# Side-chain swaps in a minibinder against a lipocalin-like protein

A tyrosine lies on one strand of the target, within reach of both helices of a 70-residue minibinder. The target is a lipocalin-like domain-containing protein from Chitinophagaceae, and the sequence used may represent a single domain. All structures and binding changes described here come from a computational model, and none has been observed experimentally.

Target sequence: MKKTLFLMMFAATAFMACNKNEGKPTSESVGKVLQQKTWRMTIYFDDGNDKLTNYTGYAFTFSANNSVMAVRNFVTKYGSWKDSMITDTVTKTKVASFYMDFGNEKPFRDLNKNWEIVTKDTKSIHLRQKDKPVNPYDEIYFNLNY

Starting binder sequence: SLEEMEAMLEEMIEKVEEREREIEAAMAENPGTELGEQLFAEFERNIAIYRELRKMKNAVLKLQKAAAAQ

The predicted pose of the binder on its target:
Amino acid sequence: MKKTLFLMMFAATAFMACNKNEGKPTSESVGKVLQQKTWRMTIYFDDGNDKLTNYTGYAFTFSANNSVMAVRNFVTKYGSWKDSMITDTVTKTKVASFYMDFGNEKPFRDLNKNWEIVTKDTKSIHLRQKDKPVNPYDEIYFNLNY
Amino acid sequence: SLEEMEAMLEEMIEKVEEREREIEAAMAENPGTELGEQLFAEFERNIAIYRELRKMKNAVLKLQKAAAAQ
């Protein structure tokens, strides 16, 4: 038992050393990840209400000049985004924050919030509203748009 | 009870979130392959399940809020 566990730990260590750089895209800021691809919204809860259908079919493109564009057929919605590190008042640590601003028109006005990054990788970004009570909280998933 | 329903839904959500991470890890090992595309389809089906569970939990939370406001 113990010798088998030791060999497994040794093998895992060697494997990890060989694949150190595989995680670099996931360690980037959410803004950097979003800029690499076009995204589709697959989840949107606002104050406990499922509002995903307001955003279905929009392809989201995030640009280095802090602009964001959501396009569905011939309809384009313009906005801005900001990726920052802010101090969490409870934990006193810096956490990543993501902000979007699509102006005053519904339904895209509802996205104008500061978002906490729950998870990020090259194919999916999970956001929750940072300053909202835990339940029911607001949340977004952006998935890779093919 | 509403509390029991909420706890059960939270447990189911946690399992779906764990499965999401498992599928993501498998996708990362299979970039640009047919298996990777099948895994992404499974990932998105898992997201649809998560969405339905979240809808149910949010409905339970609203009922709890309404009851507390009495």

That tyrosine, the target's Tyr141, belongs to a strand surface where the hydrophobic Ile43 and Phe45 sit among the charged Arg40, Arg128 and Glu139. The binder's second helix supplies most of the contacts, with the first helix alongside. Each mutant carries one swap and is compared with the working design, the best sequence up to that point.

## Tyr50Leu

Replacing the binder's Tyr50 with leucine leaves the mutant far behind in the prediction. On the second helix, the tyrosine rests against the target's Glu139 and Tyr141 and forms a hydrogen bond with Glu139. Leucine is shorter and has neither ring nor hydroxyl, so it probably cannot serve this partly polar patch. The model finds no reliable placement for the mutant, and Tyr50 stays.

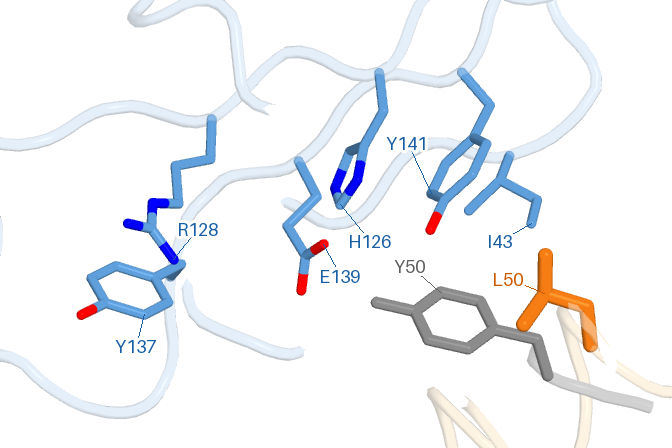
Tyr50Leu near the target's Glu139 and Tyr141, with the old side chain in gray, the new one in orange and target residues in blue. Each close-up shows one of several predicted models, with close polar atoms joined by dashes; a bond that most other predictions lack is treated as absent in the text.

## Asn58Ile

Asn58Ile comes out far behind in the prediction. The binder's Asn58, further along the second helix, lies against Gly48 in a target loop. Since glycine offers little but backbone, a small polar amide may suit it better than a branched hydrocarbon. With no dependable structure of the mutant complex, this remains an inference. Asparagine is kept.

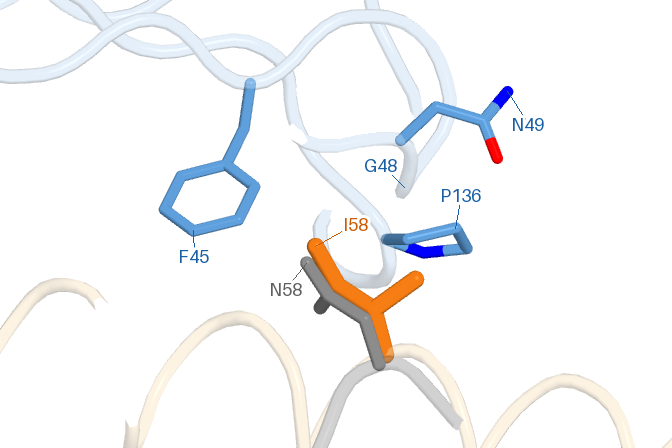
Asn58Ile overlaid on the earlier pose, near the target's Gly48, Asn49 and Pro136.

## Arg51Tyr

With tyrosine in place of the binder's Arg51, the design falls far behind in the prediction. This second-helix arginine does two jobs, lying across the target's Ile43, Phe45 and Leu52 while forming a salt bridge with Asp50. Tyrosine offers hydrophobic surface but lacks the charge and flexibility, which may explain why the mutant cannot be docked with confidence. The swap is dropped.

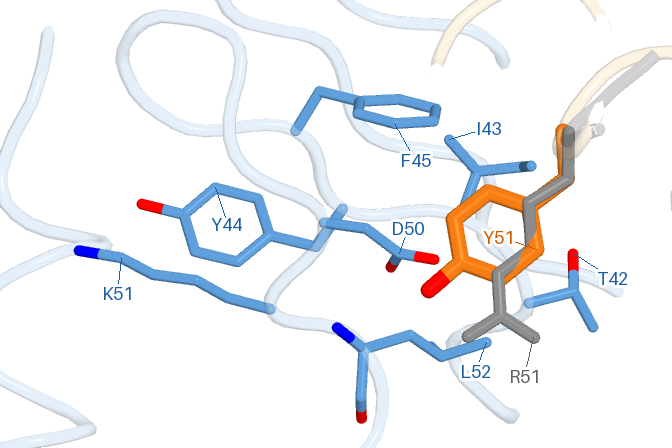
Arg51Tyr overlaid on the earlier pose, beside the target's Ile43, Phe45, Asp50 and Leu52.

## Glu44Tyr

The prediction puts Glu44Tyr far behind the working design. From the second helix, the binder's Glu44 pairs with the target's Arg40 and hydrogen-bonds to Asn143. A compact carboxylate can satisfy both partners, whereas a bulky neutral ring cannot form the salt bridge. That loss is a plausible cause, although the mutant's placement is too uncertain to inspect. Glu44 remains.

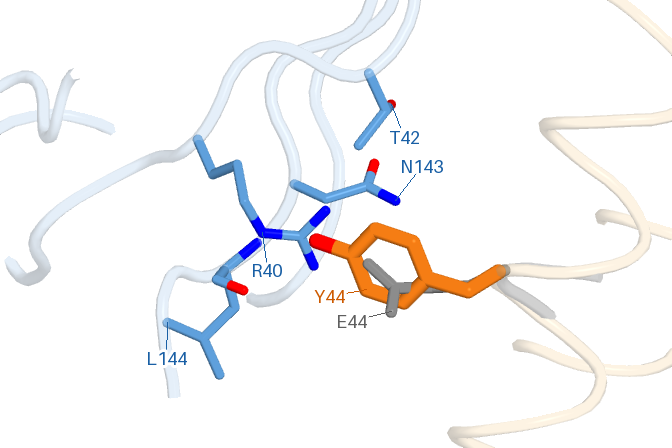
Glu44Tyr overlaid on the earlier pose, near the target's Arg40 and Asn143.

## Arg54His

Histidine at binder position 54 comes out far behind in the prediction. The original arginine extends from the second helix to contact the target's Phe45 and form a salt bridge with Glu139. Histidine is shorter and mostly uncharged at neutral pH, so it is unlikely to do both. No trustworthy complex emerges, and arginine is retained.

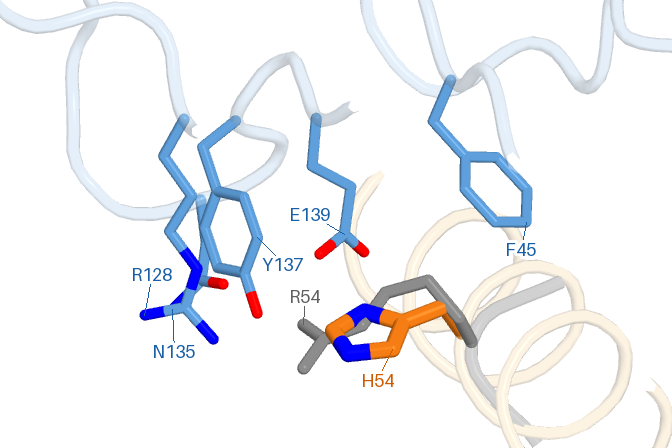
Arg54His overlaid on the earlier pose, among the target's Phe45, Arg128 and Glu139.

## Glu20Tyr

Swapping the binder's Glu20 for tyrosine sets the design behind in the prediction. This first-helix glutamate lies against the target's Tyr141 and hydrogen-bonds to it. A second tyrosine could in principle stack there, but the model settles on no convincing arrangement. The smaller hydrogen-bond acceptor seems the better fit, and it stays.

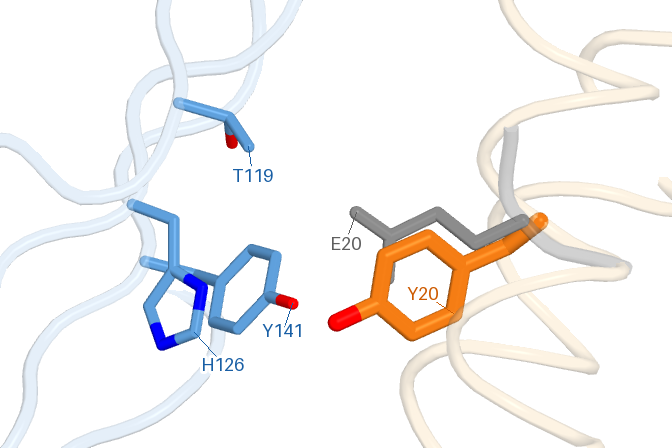
Glu20Tyr overlaid on the earlier pose, near the target's Thr119, His126 and Tyr141.

## Tyr50Phe

Tyr50Phe comes out behind in the prediction. Without the hydroxyl, the binder's ring loses its hydrogen bond and packing with the target's Glu139, and sits against Ile43 and Tyr141. The binder shifts as well. Its Met27 and Phe43 reach the target's Tyr146, and its Glu24 leaves Asp121 for Lys123, but its Glu20 loses hold of Tyr141.

Phenylalanine costs less than leucine did, suggesting that the ring helps and that the hydroxyl additionally fixes the binder's position. The working design keeps tyrosine.

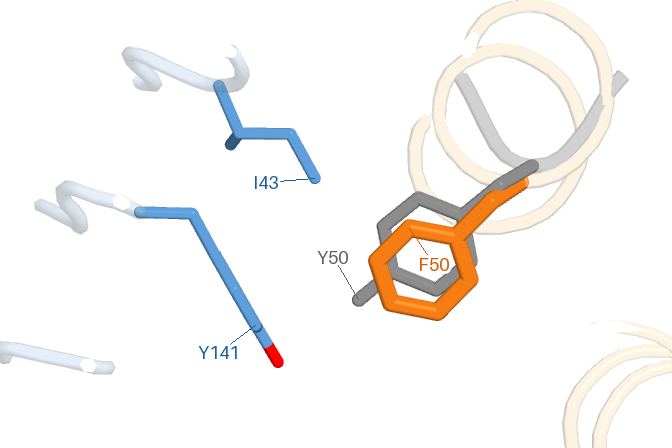
Tyr50Phe with the old binder overlaid on the new pose, beside the target's Ile43 and Tyr141.

## Arg54Phe

Phenylalanine in place of the binder's Arg54 lands far behind in the prediction. A ring might complement the target's Phe45, but it offers Glu139 no charged partner, and the model cannot place this mutant reliably. Histidine and phenylalanine both give up arginine's reach and dependable positive charge, which points to those properties as the likely requirement. Arg54 stays.

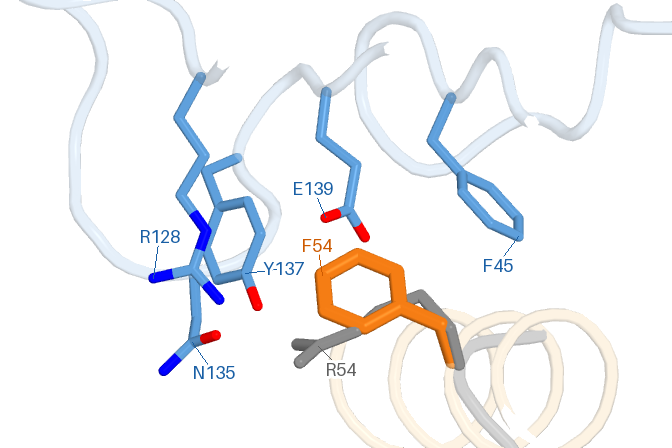
Arg54Phe overlaid on the earlier pose, among the target's Phe45, Tyr137 and Glu139.

## Lys55Arg

Changing the binder's Lys55 to arginine comes out ahead in the prediction. The lysine, on the second helix, touches the target's Phe45 and Asp50. Arginine preserves both contacts and adds a salt bridge with Asp50. Since the charge is unchanged, the benefit probably comes from the longer reach and broad guanidinium group, which pairs well with a carboxylate. Arg55 enters the working design.

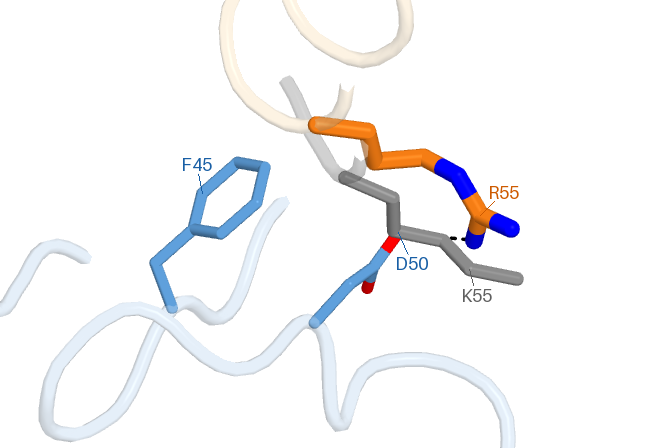
Lys55Arg beside the target's Phe45 and Asp50.

## Ile47Leu

Ile47Leu moves the design ahead in the prediction. The binder's Ile47, on the second helix, contacts the target's Ile43 and Tyr141, while leucine keeps only Tyr141. The pose adjusts, bringing the binder's Phe40 against the target's Asn143 and loosening the binder's Leu61 from Asn135.

These contacts do not clearly explain the gain. Leucine generally favors a helix more than isoleucine does, and its different branching may let the binder settle better. The swap is carried forward.

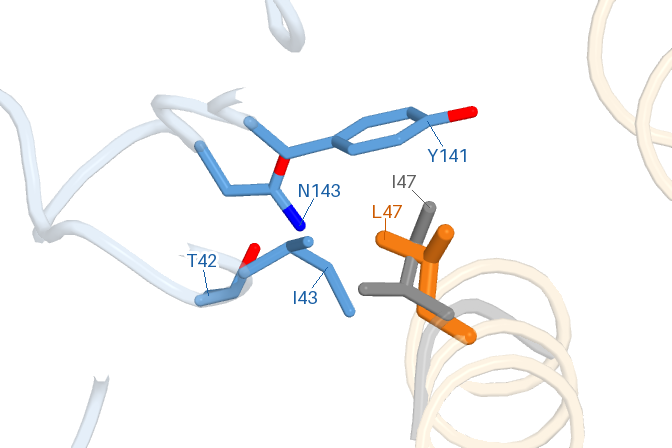
Ile47Leu near the target's Ile43, Tyr141 and Asn143.

## Glu24Arg

Reversing the charge at binder position 24, from glutamate to arginine, comes out ahead in the prediction. The first-helix glutamate sits near the target's Asp121, an unfavorable meeting of negative charges. Arginine forms a salt bridge there, lies against Thr119 and Ser124, and hydrogen-bonds to both the side chain and backbone of Ser124.

Elsewhere, the binder's Leu47 gains contact with the target's Ile43, while its Met27, Phe40 and Arg51 lose packing against Lys123, Tyr146 and Asp50, respectively. Turning repulsion into attraction appears to outweigh these losses, and Arg24 is adopted.

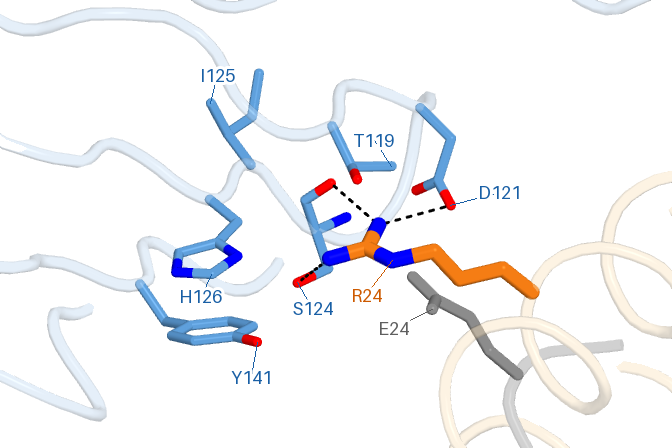
Glu24Arg beside the target's Thr119, Asp121 and Ser124.

## Leu61Ile

Leu61Ile comes out about level in the prediction. In the current working design, the binder's Leu61, late in the second helix, again rests on the target's loop residue Asn135. Isoleucine only grazes it, suggesting that this peripheral contact contributes little. Leucine is left in place.

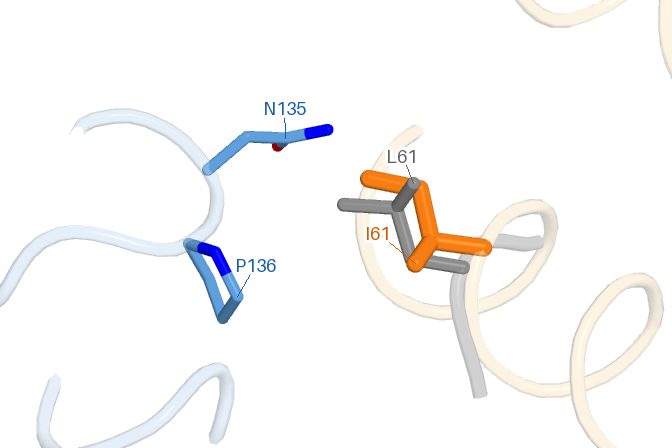
Leu61Ile near the target's Asn135 and Pro136.

## Arg24Ile

Isoleucine in place of the binder's Arg24 falls behind in the prediction. It just brushes the target's Asp121, giving up the salt bridge, the hydrogen bonds to Ser124 and the packing around them. The binder's Leu47 also loses the target's Ile43. New contacts from the binder's Phe43, Arg51 and Arg54 to the target's Tyr141, Asp50 and Tyr137 backbone do not compensate.

Isoleucine avoids the original charge repulsion too, so arginine's own interactions seem to add something beyond removing the glutamate. Arg24 is retained.

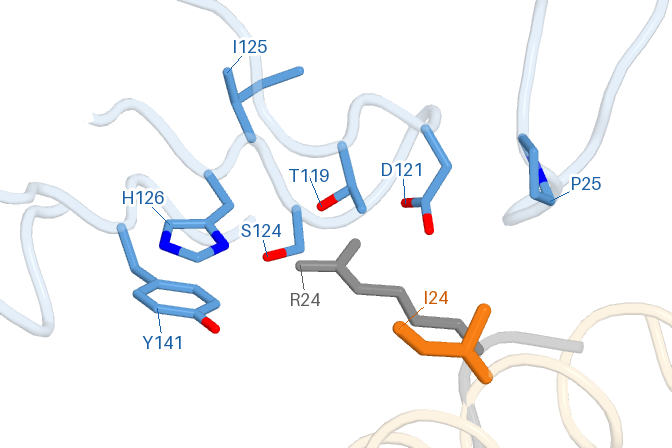
Arg24Ile near the target's Thr119, Asp121 and Ser124.

## Leu39Trp

Tryptophan at binder position 39 leaves the prediction essentially unchanged. Neither leucine nor tryptophan at this second-helix position makes a persistent contact with the target, although the neighboring Phe40 regains the target's Tyr146. The extra hydrophobic bulk seems to find no partner, and the swap is not taken forward.

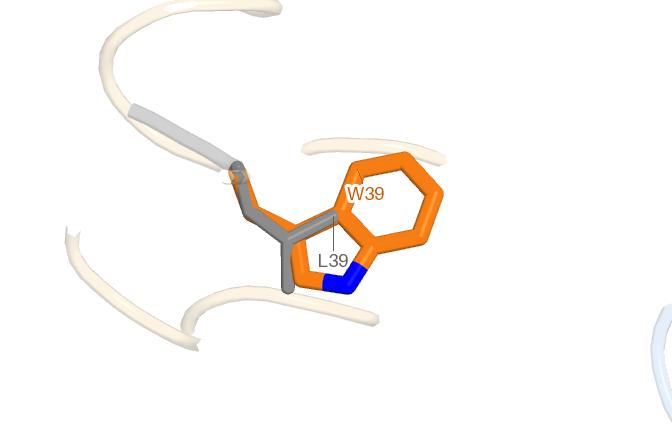
Leu39Trp with the old binder overlaid on the new pose and no target residue near enough to be drawn.

## Lys57Leu

The binder's Lys57Leu swap comes out ahead in the prediction. Both side chains, on the second helix, only skim the target's Asn135, so direct contact does not account for the result. The changes lie elsewhere: the binder's Glu17 recovers its starting salt bridge with the target's Arg128, and its Tyr50 hydrogen-bonds to Arg128 and regains packing on Tyr141. The binder's Asn58 loses a hydrogen bond to the backbone of the target's Gly48.

Leucine may steady the helix, or remove an unhelpful charge from a lysine- and arginine-rich stretch, but neither explanation is established. Leu57 joins the working design.

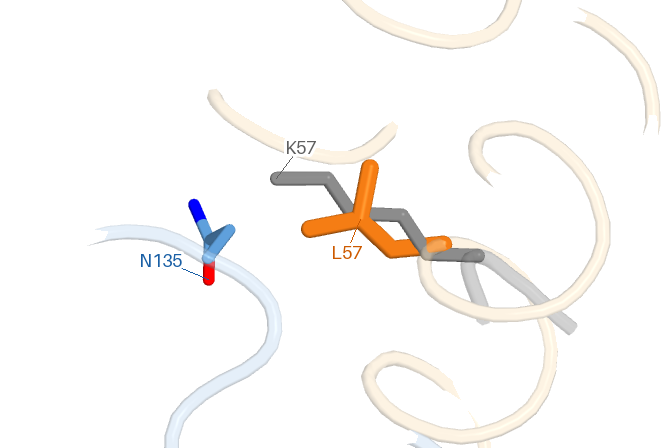
Lys57Leu near the target's Asn135.

## Arg55Tyr

Exchanging the binder's Arg55 for tyrosine puts the mutant far behind in the prediction. Arginine lies against the target's Phe45 and Asp50 and pairs with the latter's charge, while the tyrosine mutant has no credible modelled pose. Both lysine and arginine are accommodated here, so a flexible, positive side chain appears to matter more than an aromatic partner for Phe45. Arg55 stays.

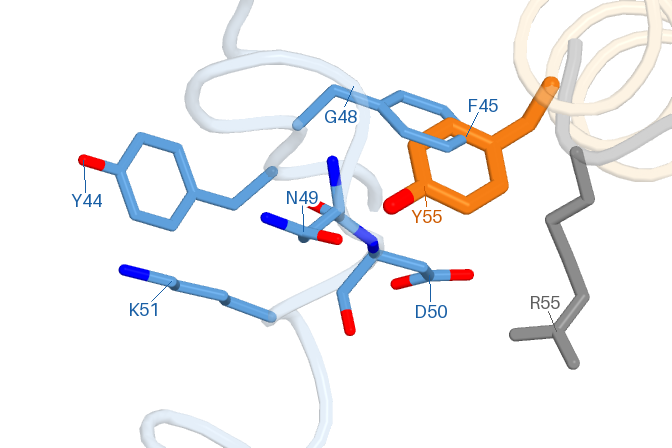
Arg55Tyr overlaid on the earlier pose, near the target's Phe45, Asn49 and Asp50.

## The final design

The best design combines Lys55Arg, Ile47Leu, Glu24Arg and Lys57Leu. It comes out far ahead of the starting binder in the prediction, with a confidently modelled interface.

Final binder sequence: SLEEMEAMLEEMIEKVEEREREIRAAMAENPGTELGEQLFAEFERNLAIYRELRRMLNAVLKLQKAAAAQ

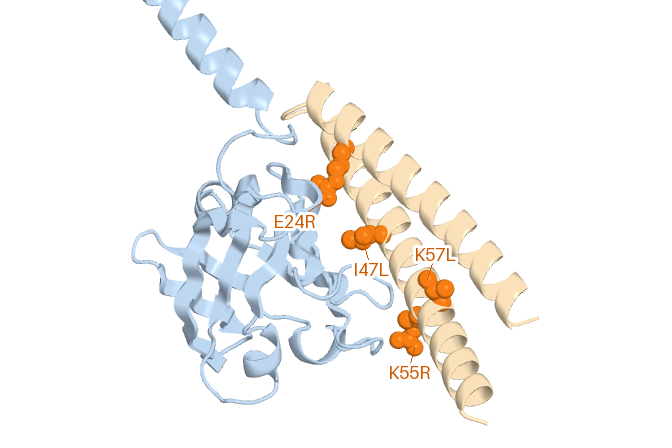
The final complex, with the target in pale blue, the binder in pale orange and side chains that differ from the start as orange spheres.

## What the target wants from a binder

The predictions favor long, positive side chains where acidic target residues border packing surface. The binder's Arg51 and Arg55 cover the target's Phe45 while pairing with Asp50, its Arg54 spans Phe45 and Glu139, and its Arg24 engages Asp121 and Ser124.

Around the target's Ile43 and Tyr141, they favor leucine at binder position 47 and tyrosine at 50, where the hydroxyl reaches Glu139 and Arg128. Glutamate is preferred at binder positions 20 and 44, facing the target's Tyr141 and Arg40, and a small polar asparagine at 58, facing Gly48. Leucine at 57 helps, apparently indirectly, while the swaps tried at 39 and 61 make little difference.

The predictions argue against an acid next to the target's Asp121, against removing the hydroxyl of the binder's Tyr50, and against trading charged or hydrogen-bonding contacts for rings or plain hydrocarbon, even beside the target's aromatic residues.